# Mutating a minibinder against a hemerythrin domain protein

The starting design was a helical minibinder of 92 residues, modelled against a hemerythrin domain-containing protein from the Telluria group. All structures and outcomes here reflect computational prediction, not laboratory measurement.

Target sequence: MSNLSSISQYLEHDHQYCDDLYMQAEEHVAETRLAEGAAALQRFMLAFELHLTREEHLLFPELEKHLGSQGGPTAVMRMEHEQMRAILRQMLGAIEHADIDSFFDFADHLRMLMRQHNLKEENVLYPMADRILGASSTAMLEQLSDTSLPVQNPAQGVAA

Starting binder: MARKSRKEQLRERLEERRRDFRDYRNEERSPDPDAREIFRLFKQAVRYLLELYGDNPDVVWSDGLSLLEEFGDNLEALRAILARLRERAARR

Structure prediction before any mutation:
């Protein structure tokens, strides 16, 4: 906490952490190590769900208060979050059925969406958040870094 | 058709995916210093928009997205421009 950076730097670092986990899943599946691939994808999905939940429950509501609307940039981000959740469930299902071709077709879609989503957040939305929140950024960073925020396991219904 | 097996297709996709993933992560971590500088300048442009239009976030959002697309579409040309500017600076 005492070493916290801006909202941009914190959430960009979290994106990099998630990206590293994601790439491990693709590498395992590409080498036909499907059990390892499923486990790696589940680790990514859990870290990613925590990231999305922090935005949806902490960051976006605070931005929406300052913007006076839920129909602007945060609505776009929330919609893309739901799309990514759905694709990830399809990818885990593809691994469970040993359907590597479908896994990579879904992964192509996820990568395109995730790249554009993260670019918009990192280069436009997060800088907006830093300015809009101003003095409130420190309190927001403390909330974002709080690991007690409950999240649902996004893989639970599929992996079982 | 044995030479374009399913396994070869997956390997080709992985190689393409590794390259594309590197580009995705290249914005601030590229081994190419010119690519890093281009993305730094883009972020400065967005922060400048925030100084000009900070009270109108819809303008910042739309103009920021337009700038992001323009930098992405013109990355190679921007790298060439930066290299020429560095050459001119070194001649002074």
């Amino acid at each position: 906490m005492s070493n916290l950076s801006s909202i941009s730097q914190y959430l960009e670092h979290d994106h990099q952490y998630c990206d590293d986990l994601y790439m491990q899943a693709e590498e395992h599946v590409a080498e036909t190590r499907l059990a390892e691939g499923a486990a790696a994808l589940q680790r990514f999905m859990l870290a990613f769900e925590l990231h999305l939940t922090r935005e949806e429950h902490l960051l976006f509501p605070e931005l929406e208060k300052h913007l006076g609307s839920q129909g602007g940039p945060t609505a776009v981000m929330r919609m893309e979050h739901e799309q990514m959740r759905a694709i990830l469930r399809q990818m885990l299902g593809a691994i469970e059925h040993a359907d590597i071709d479908s896994f990579f077709d879904f992964a192509d879609h996820l990568r395109m969406l995730m790249r554009q989503h993260n670019l918009k957040e990192e280069n436009v939305l997060y800088p907006m958040a830093d300015r809009i929140l101003g003095a409130s950024s420190t309190a927001m960073l403390e909330q974002l870094s709080d690991t007690s925020l409950p999240v649902q396991n996004p893989a639970q219904g599929v992996a079982a | 058709m044995a030479r374009k097996s399913r396994k070869e297709q997956l390997r080709e996709r992985l190689e393409e995916r590794r390259r594309d993933f590197r580009d995705y992560r290249n914005e601030e971590r590229s081994p190419d210093p010119d690519a890093r500088e281009i993305f730094r300048l883009f972020k400065q442009a967005v922060r400048y928009l925030l100084e000009l239009y900070g009270d109108n976030p819809d303008v910042v959002w739309s103009d920021g997205l337009s700038l992001l697309e323009e930098f992405g579409d013109n990355l190679e040309a921007l790298r060439a421009i930066l290299a020429r500017l560095r050459e001119r600076a070194a001649r002074r």

The binder's first helix lay across target Glu26, Phe104, Asp108 and Arg111. Its second and third helices covered the target from Leu119 to Arg131, with binder Trp61 also reaching target Pro73 and Met77. Every mutation below was made in the binder, on the best design so far, called the parent.

## 1. Arg6Glu/Leu10Ile

Arg6 formed a salt bridge with target Asp101, and Leu10 lay against target Ile100 and Phe104. Mutating both had no net effect on predicted binding, so the parent stayed. Glu6 had no steady partner and Ile10 moved to target Ala30, suggesting that the original contacts were replaceable.

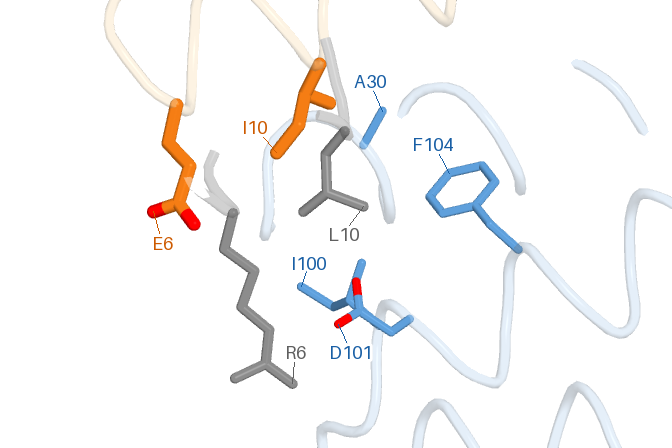
Leu10Ile and Arg6Glu with target Ala30, Ile100, Asp101 and Phe104; old side chains are gray, new ones orange and target residues blue. The close-ups each come from a single predicted structure, whose polar contacts are dashed; the text counts only contacts that most of the models share.

## 2. Asp20Tyr/Glu51Ser/Gly54Val

Asp20 paired with target Arg111, while Glu51 and the loop residue Gly54 grazed target Arg131. The mutant's predicted grip was far looser, and it was discarded. It could not be placed reliably on the target. Losing the charge pair or restricting a flexible glycine might each have contributed.

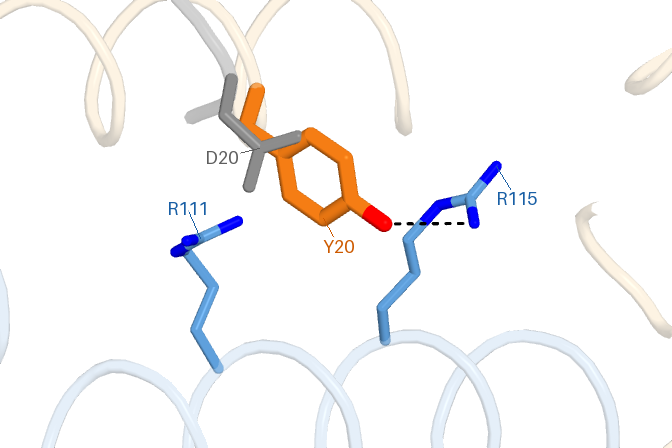
Asp20Tyr with target Arg111 and Arg115.

## 3. Glu28Asp/Leu50Ala

Glu28 sat near the like-charged target Glu12, and Leu50 rested on target Pro127, Met128 and Arg131. This mutant was dropped, being predicted to bind worse. Its placement was uncertain. Alanine may have left a hydrophobic patch uncovered, although Glu28Asp could share the blame.

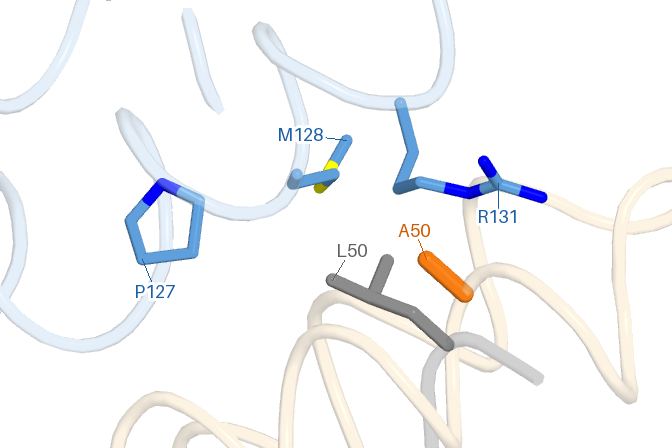
Leu50Ala with target Pro127, Met128 and Arg131.

## 4. Arg13Ile/Leu65Met

Arg13 touched target Phe104 and formed salt bridges with Asp105 and Asp108; Leu65 touched target Lys120. The mutant was predicted to engage the target about as well as the parent, which remained. Ile13 made no lasting contact, while Met65 added target Val124, so a loss and a gain may have cancelled.

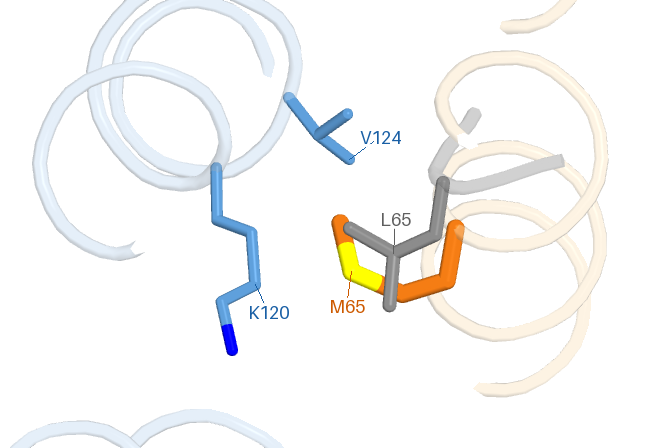
Leu65Met with target Lys120 and Val124.

## 5. Arg6Ser/Asp58Glu

Arg6 paired with target Asp101, whereas Asp58 had no steady partner. Predicted binding was essentially unchanged, and the parent was kept. Neither new residue held on to the target, again suggesting that the Arg6 salt bridge was dispensable.

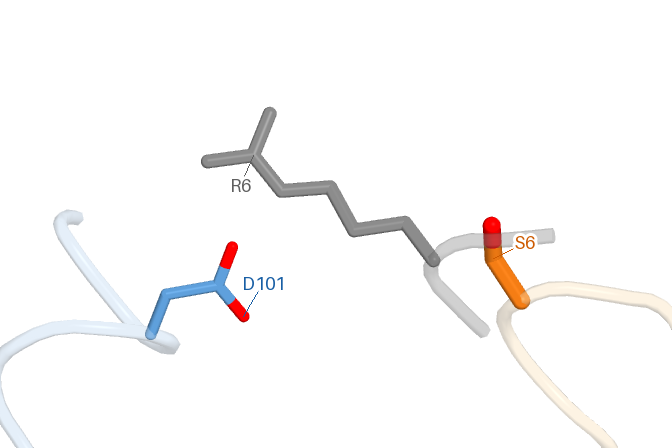
Arg6Ser with target Asp101.

## 6. Pro57Phe

Pro57, in the third helix, touched only target Leu67. The mutant's modelled grip was tighter, and it became the parent. Phe57 kept that contact and reached target Met128, Arg131 and Ile132, probably covering hydrophobic surface that proline could not. Binder Leu68 also gained target Asn123.

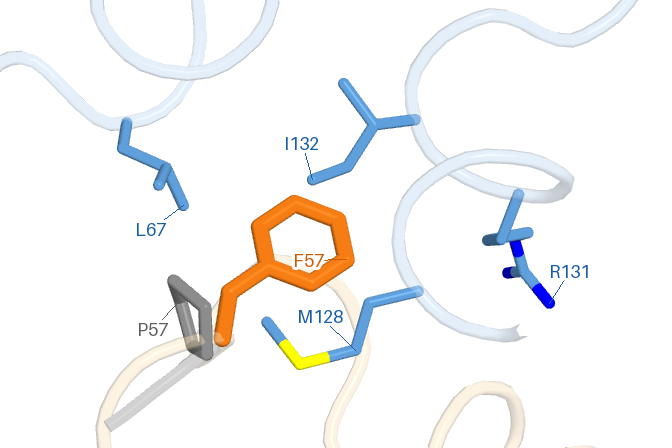
Pro57Phe with target Leu67, Met128, Arg131 and Ile132.

## 7. Arg13Tyr

In this parent, Arg13 lay against target Phe104. The mutant was predicted to bind worse and was rejected. The binder shifted, placing Tyr13 on target Glu26 and Arg111. Binder Arg17 lost its salt bridges to target Glu26 and Asp108, and new pairs elsewhere apparently did not compensate. The ring may have fitted poorly in the original position.

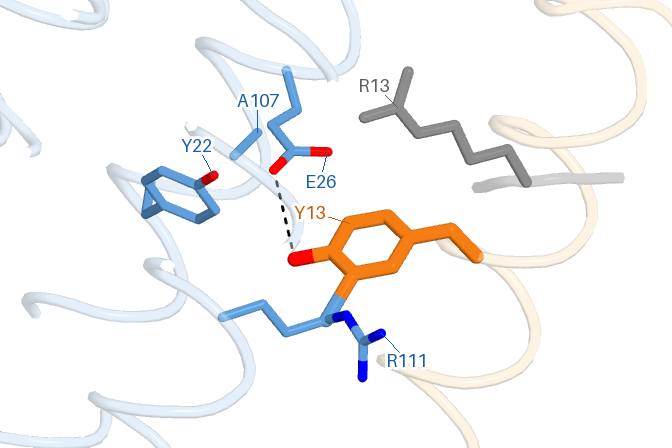
Arg13Tyr with target Tyr22, Glu26, Ala107 and Arg111, the old binder superimposed on the new pose.

## 8. Arg18Met/Leu68Val

Arg18 formed a salt bridge with target Glu27, and Leu68 touched target Leu119, Lys120 and Asn123. With both replaced, predicted engagement was poorer, and the parent stayed. Met18 lay on target Met23 and Glu27 without a charge to pair, while the shorter Val68 missed Asn123. Either loss could have mattered.

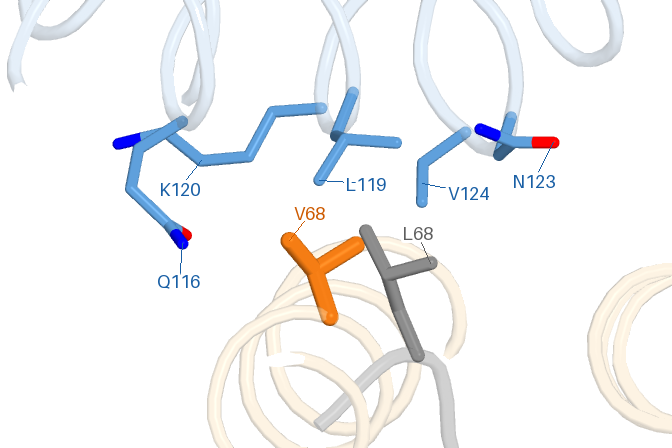
Leu68Val with target Gln116, Leu119, Lys120, Asn123 and Val124.

## 9. Asp20Glu/Phe42Met

Asp20 now only brushed target Arg111, and Phe42 rested on target Asn123. The mutations enhanced predicted binding and were carried forward. The longer Glu20 formed a salt bridge with Arg111, Met42 kept Asn123, and binder Val46 gained target Val124. Better reach and more flexible packing were both plausible causes.

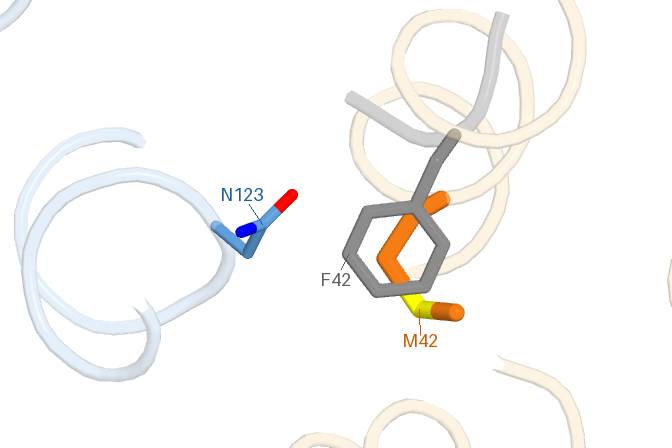
Phe42Met with target Asn123.

## 10. Leu14Ile/Phe21Lys/Phe57Pro

On the target, Leu14 touched Glu27 and Ala30; Phe21 touched Asp19, Met23 and Arg111; and Phe57 touched Leu67, Met128 and Ile132. The predicted grip was much looser, so the mutant was abandoned. Ile14 slid toward target Met23, Lys21 paired with target Asp20, and Pro57 retained only Leu67. Reversing the earlier gain at position 57 probably contributed.

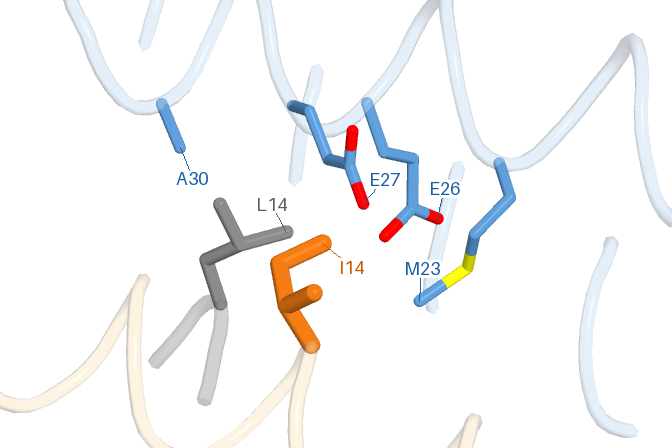
Leu14Ile with target Met23, Glu26, Glu27 and Ala30.

## 11. Phe39His/Phe57Leu/Leu65Val

Phe39 skimmed target Glu122 and Asn123, Phe57 covered target Leu67, Met128 and Ile132, and Leu65 touched target Lys120. This mutant was predicted to bind better and became the parent. His39 hydrogen-bonded to target Glu12 and lay against Glu122, plausibly suiting this acidic spot better than phenylalanine. Leu57 exchanged Met128 for target His66, and Val65 added target Val124. No single mutation could be credited.

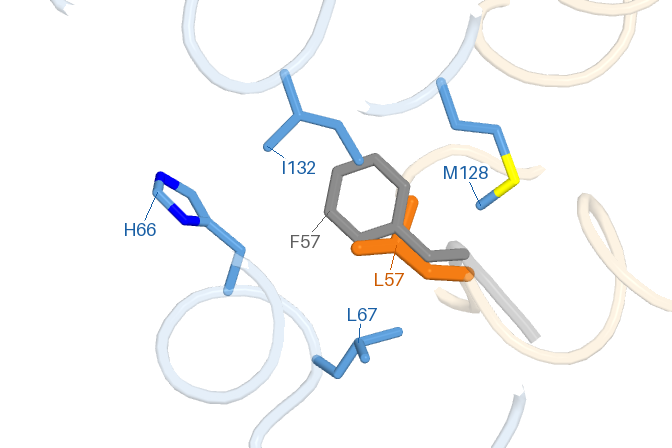
Phe57Leu with target His66, Leu67, Met128 and Ile132.

## 12. Phe21Met/Arg29Lys

Phe21 now lay on target Met23, Glu26 and Glu27, while Arg29 grazed target Gln16 and Asp20. Modelled engagement roughly matched that of the parent, which was retained. Met21 kept Met23 and Glu26, and Lys29 had no steady partner. An aromatic ring seemed unnecessary at position 21.

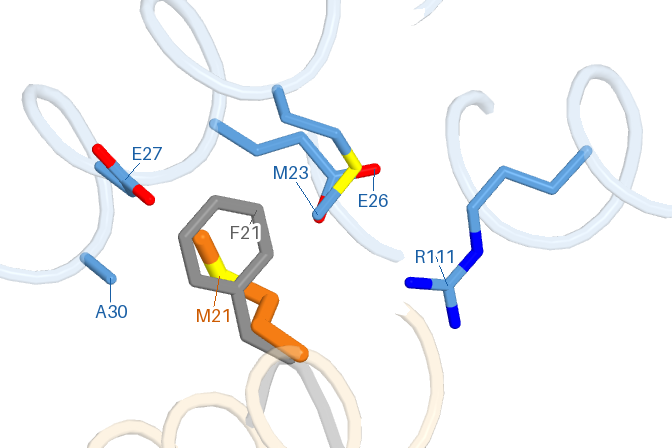
Phe21Met with target Met23, Glu26, Glu27, Ala30 and Arg111.

## 13. Phe21Lys/His39Ser/Val65Ser

Phe21 covered the same patch, His39 contacted target Glu12 and Glu122, and Val65 touched target Lys120 and Val124. The mutations had no net effect on predicted binding and were not kept. Lys21 paired with target Glu27, Ser39 hydrogen-bonded to target Asn123, and Ser65 scarcely reached Val124. New polar bonds may have offset lost packing.

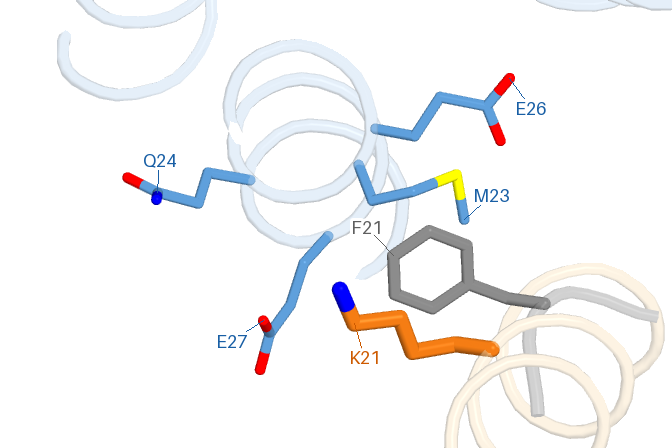
Phe21Lys with target Met23, Gln24, Glu26 and Glu27.

## 14. Glu20Ser/Phe21Ala

Glu20 by now only grazed target Arg111, and Phe21 still rested on target Met23, Glu26 and Glu27. The predicted grip tightened, making this mutant the parent. Ser20 hydrogen-bonded to Arg111, while Ala21 made only glancing contacts. Smaller side chains perhaps let the helix seat better, though the contacts alone did not explain the gain.

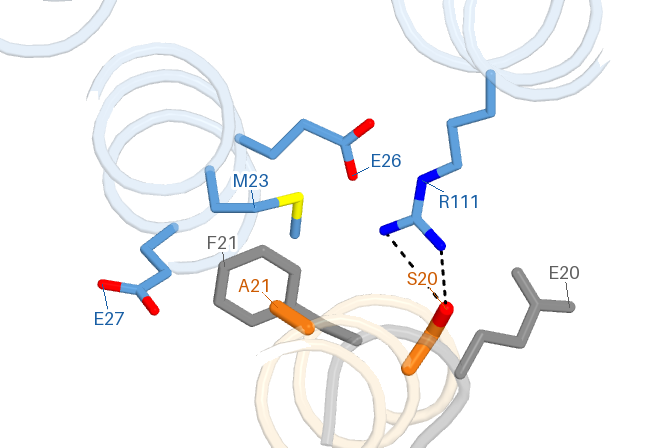
Phe21Ala and Glu20Ser with target Met23, Glu26, Glu27 and Arg111.

## 15. Arg13Tyr/Ala21Lys/Leu68Val

Arg13 paired with target Asp101, Asp105 and Asp108 and lay on Phe104. Ala21 brushed target Met23, Glu27 and Arg111, and Leu68 touched target Leu119, Lys120 and Asn123. The mutant was predicted to bind worse and was dropped. The binder shifted, as it had before with Tyr13. The tyrosine kept only Phe104, Val68 kept only Leu119, and Lys21 found no steady partner. Lost charge pairing and lost packing may both have counted.

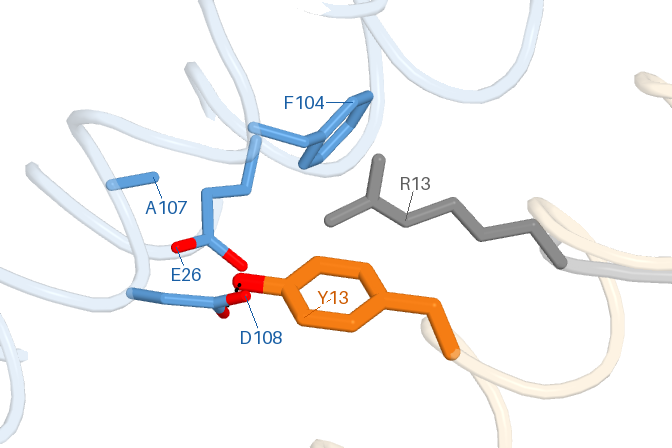
Arg13Tyr with target Glu26, Phe104, Ala107 and Asp108, the old binder superimposed on the new pose.

## 16. Leu68Val/Ala80Arg

Leu68 spanned target Leu119, Lys120 and Asn123, while Ala80, in the fourth helix, had no steady target contact. Predicted engagement fell below the parent's, and the mutant was set aside. Val68 again retained only Leu119, and Arg80 found no partner. Valine's shorter reach was the likelier cause, although it was never tested alone.

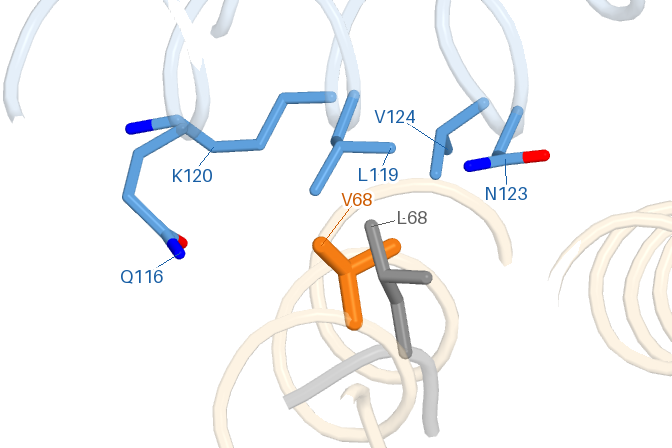
Leu68Val with target Gln116, Leu119, Lys120, Asn123 and Val124.

## 17. Leu57Asp/Asp58Glu

Leu57 lay against target His66, Leu67 and Ile132, and Asp58 skimmed target Leu67, Gly72 and Pro73. The mutations impaired predicted binding, so the parent stood. Asp57 lost His66, and Glu58 made no steady contact. Since Asp58Glu had been tolerated earlier, the likelier cost was placing a charge against hydrophobic Leu67 and Ile132.

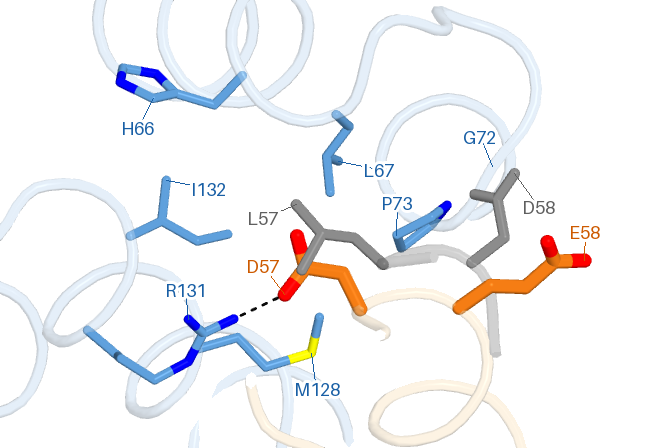
Leu57Asp and Asp58Glu with target His66, Leu67, Gly72, Pro73, Met128, Arg131 and Ile132.

## What the target favored

Mutant 14 was the best design, with a confidently modelled interface and far better predicted binding than the start. Its net changes were Asp20Ser/Phe21Ala/Phe39His/Phe42Met/Pro57Leu/Leu65Val.

Final binder: MARKSRKEQLRERLEERRRSARDYRNEERSPDPDAREIHRLMKQAVRYLLELYGDNLDVVWSDGVSLLEEFGDNLEALRAILARLRERAARR

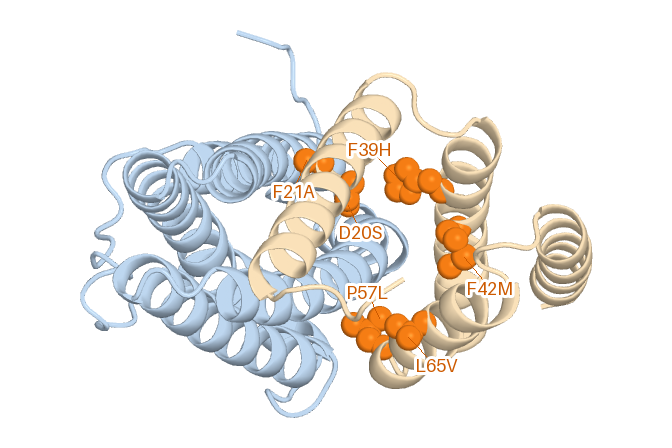
The final complex, with the target pale blue, the binder pale orange and side chains that differ from the start as orange spheres.

The predictions favored hydrophobic coverage around target Leu67, Val124, Met128 and Ile132. Binder position 57 did best with leucine or phenylalanine. Val46, Leu50, Val60 and Trp61 covered the neighboring surface, although only Leu50 was ever varied. Position 68 appeared to need leucine's reach toward target Lys120 and Asn123, whereas position 65 was more permissive.

Elsewhere the models favored polar partners. Binder Arg13, Arg17 and Arg18 met the target's acidic residues, including Glu26, Glu31 and Asp108, although isoleucine at 13 was tolerated in one mutant. Serine at 20 bonded to target Arg111, with alanine sufficient at 21, and histidine at 39 bonded to target Glu12 and Asn123, with methionine nearby at 42.

The predictions argued against tyrosine at 13 and proline at 57. They also disfavored aspartate at 57, valine at 68, alanine at 50 and tyrosine at 20, though these appeared only alongside other mutations.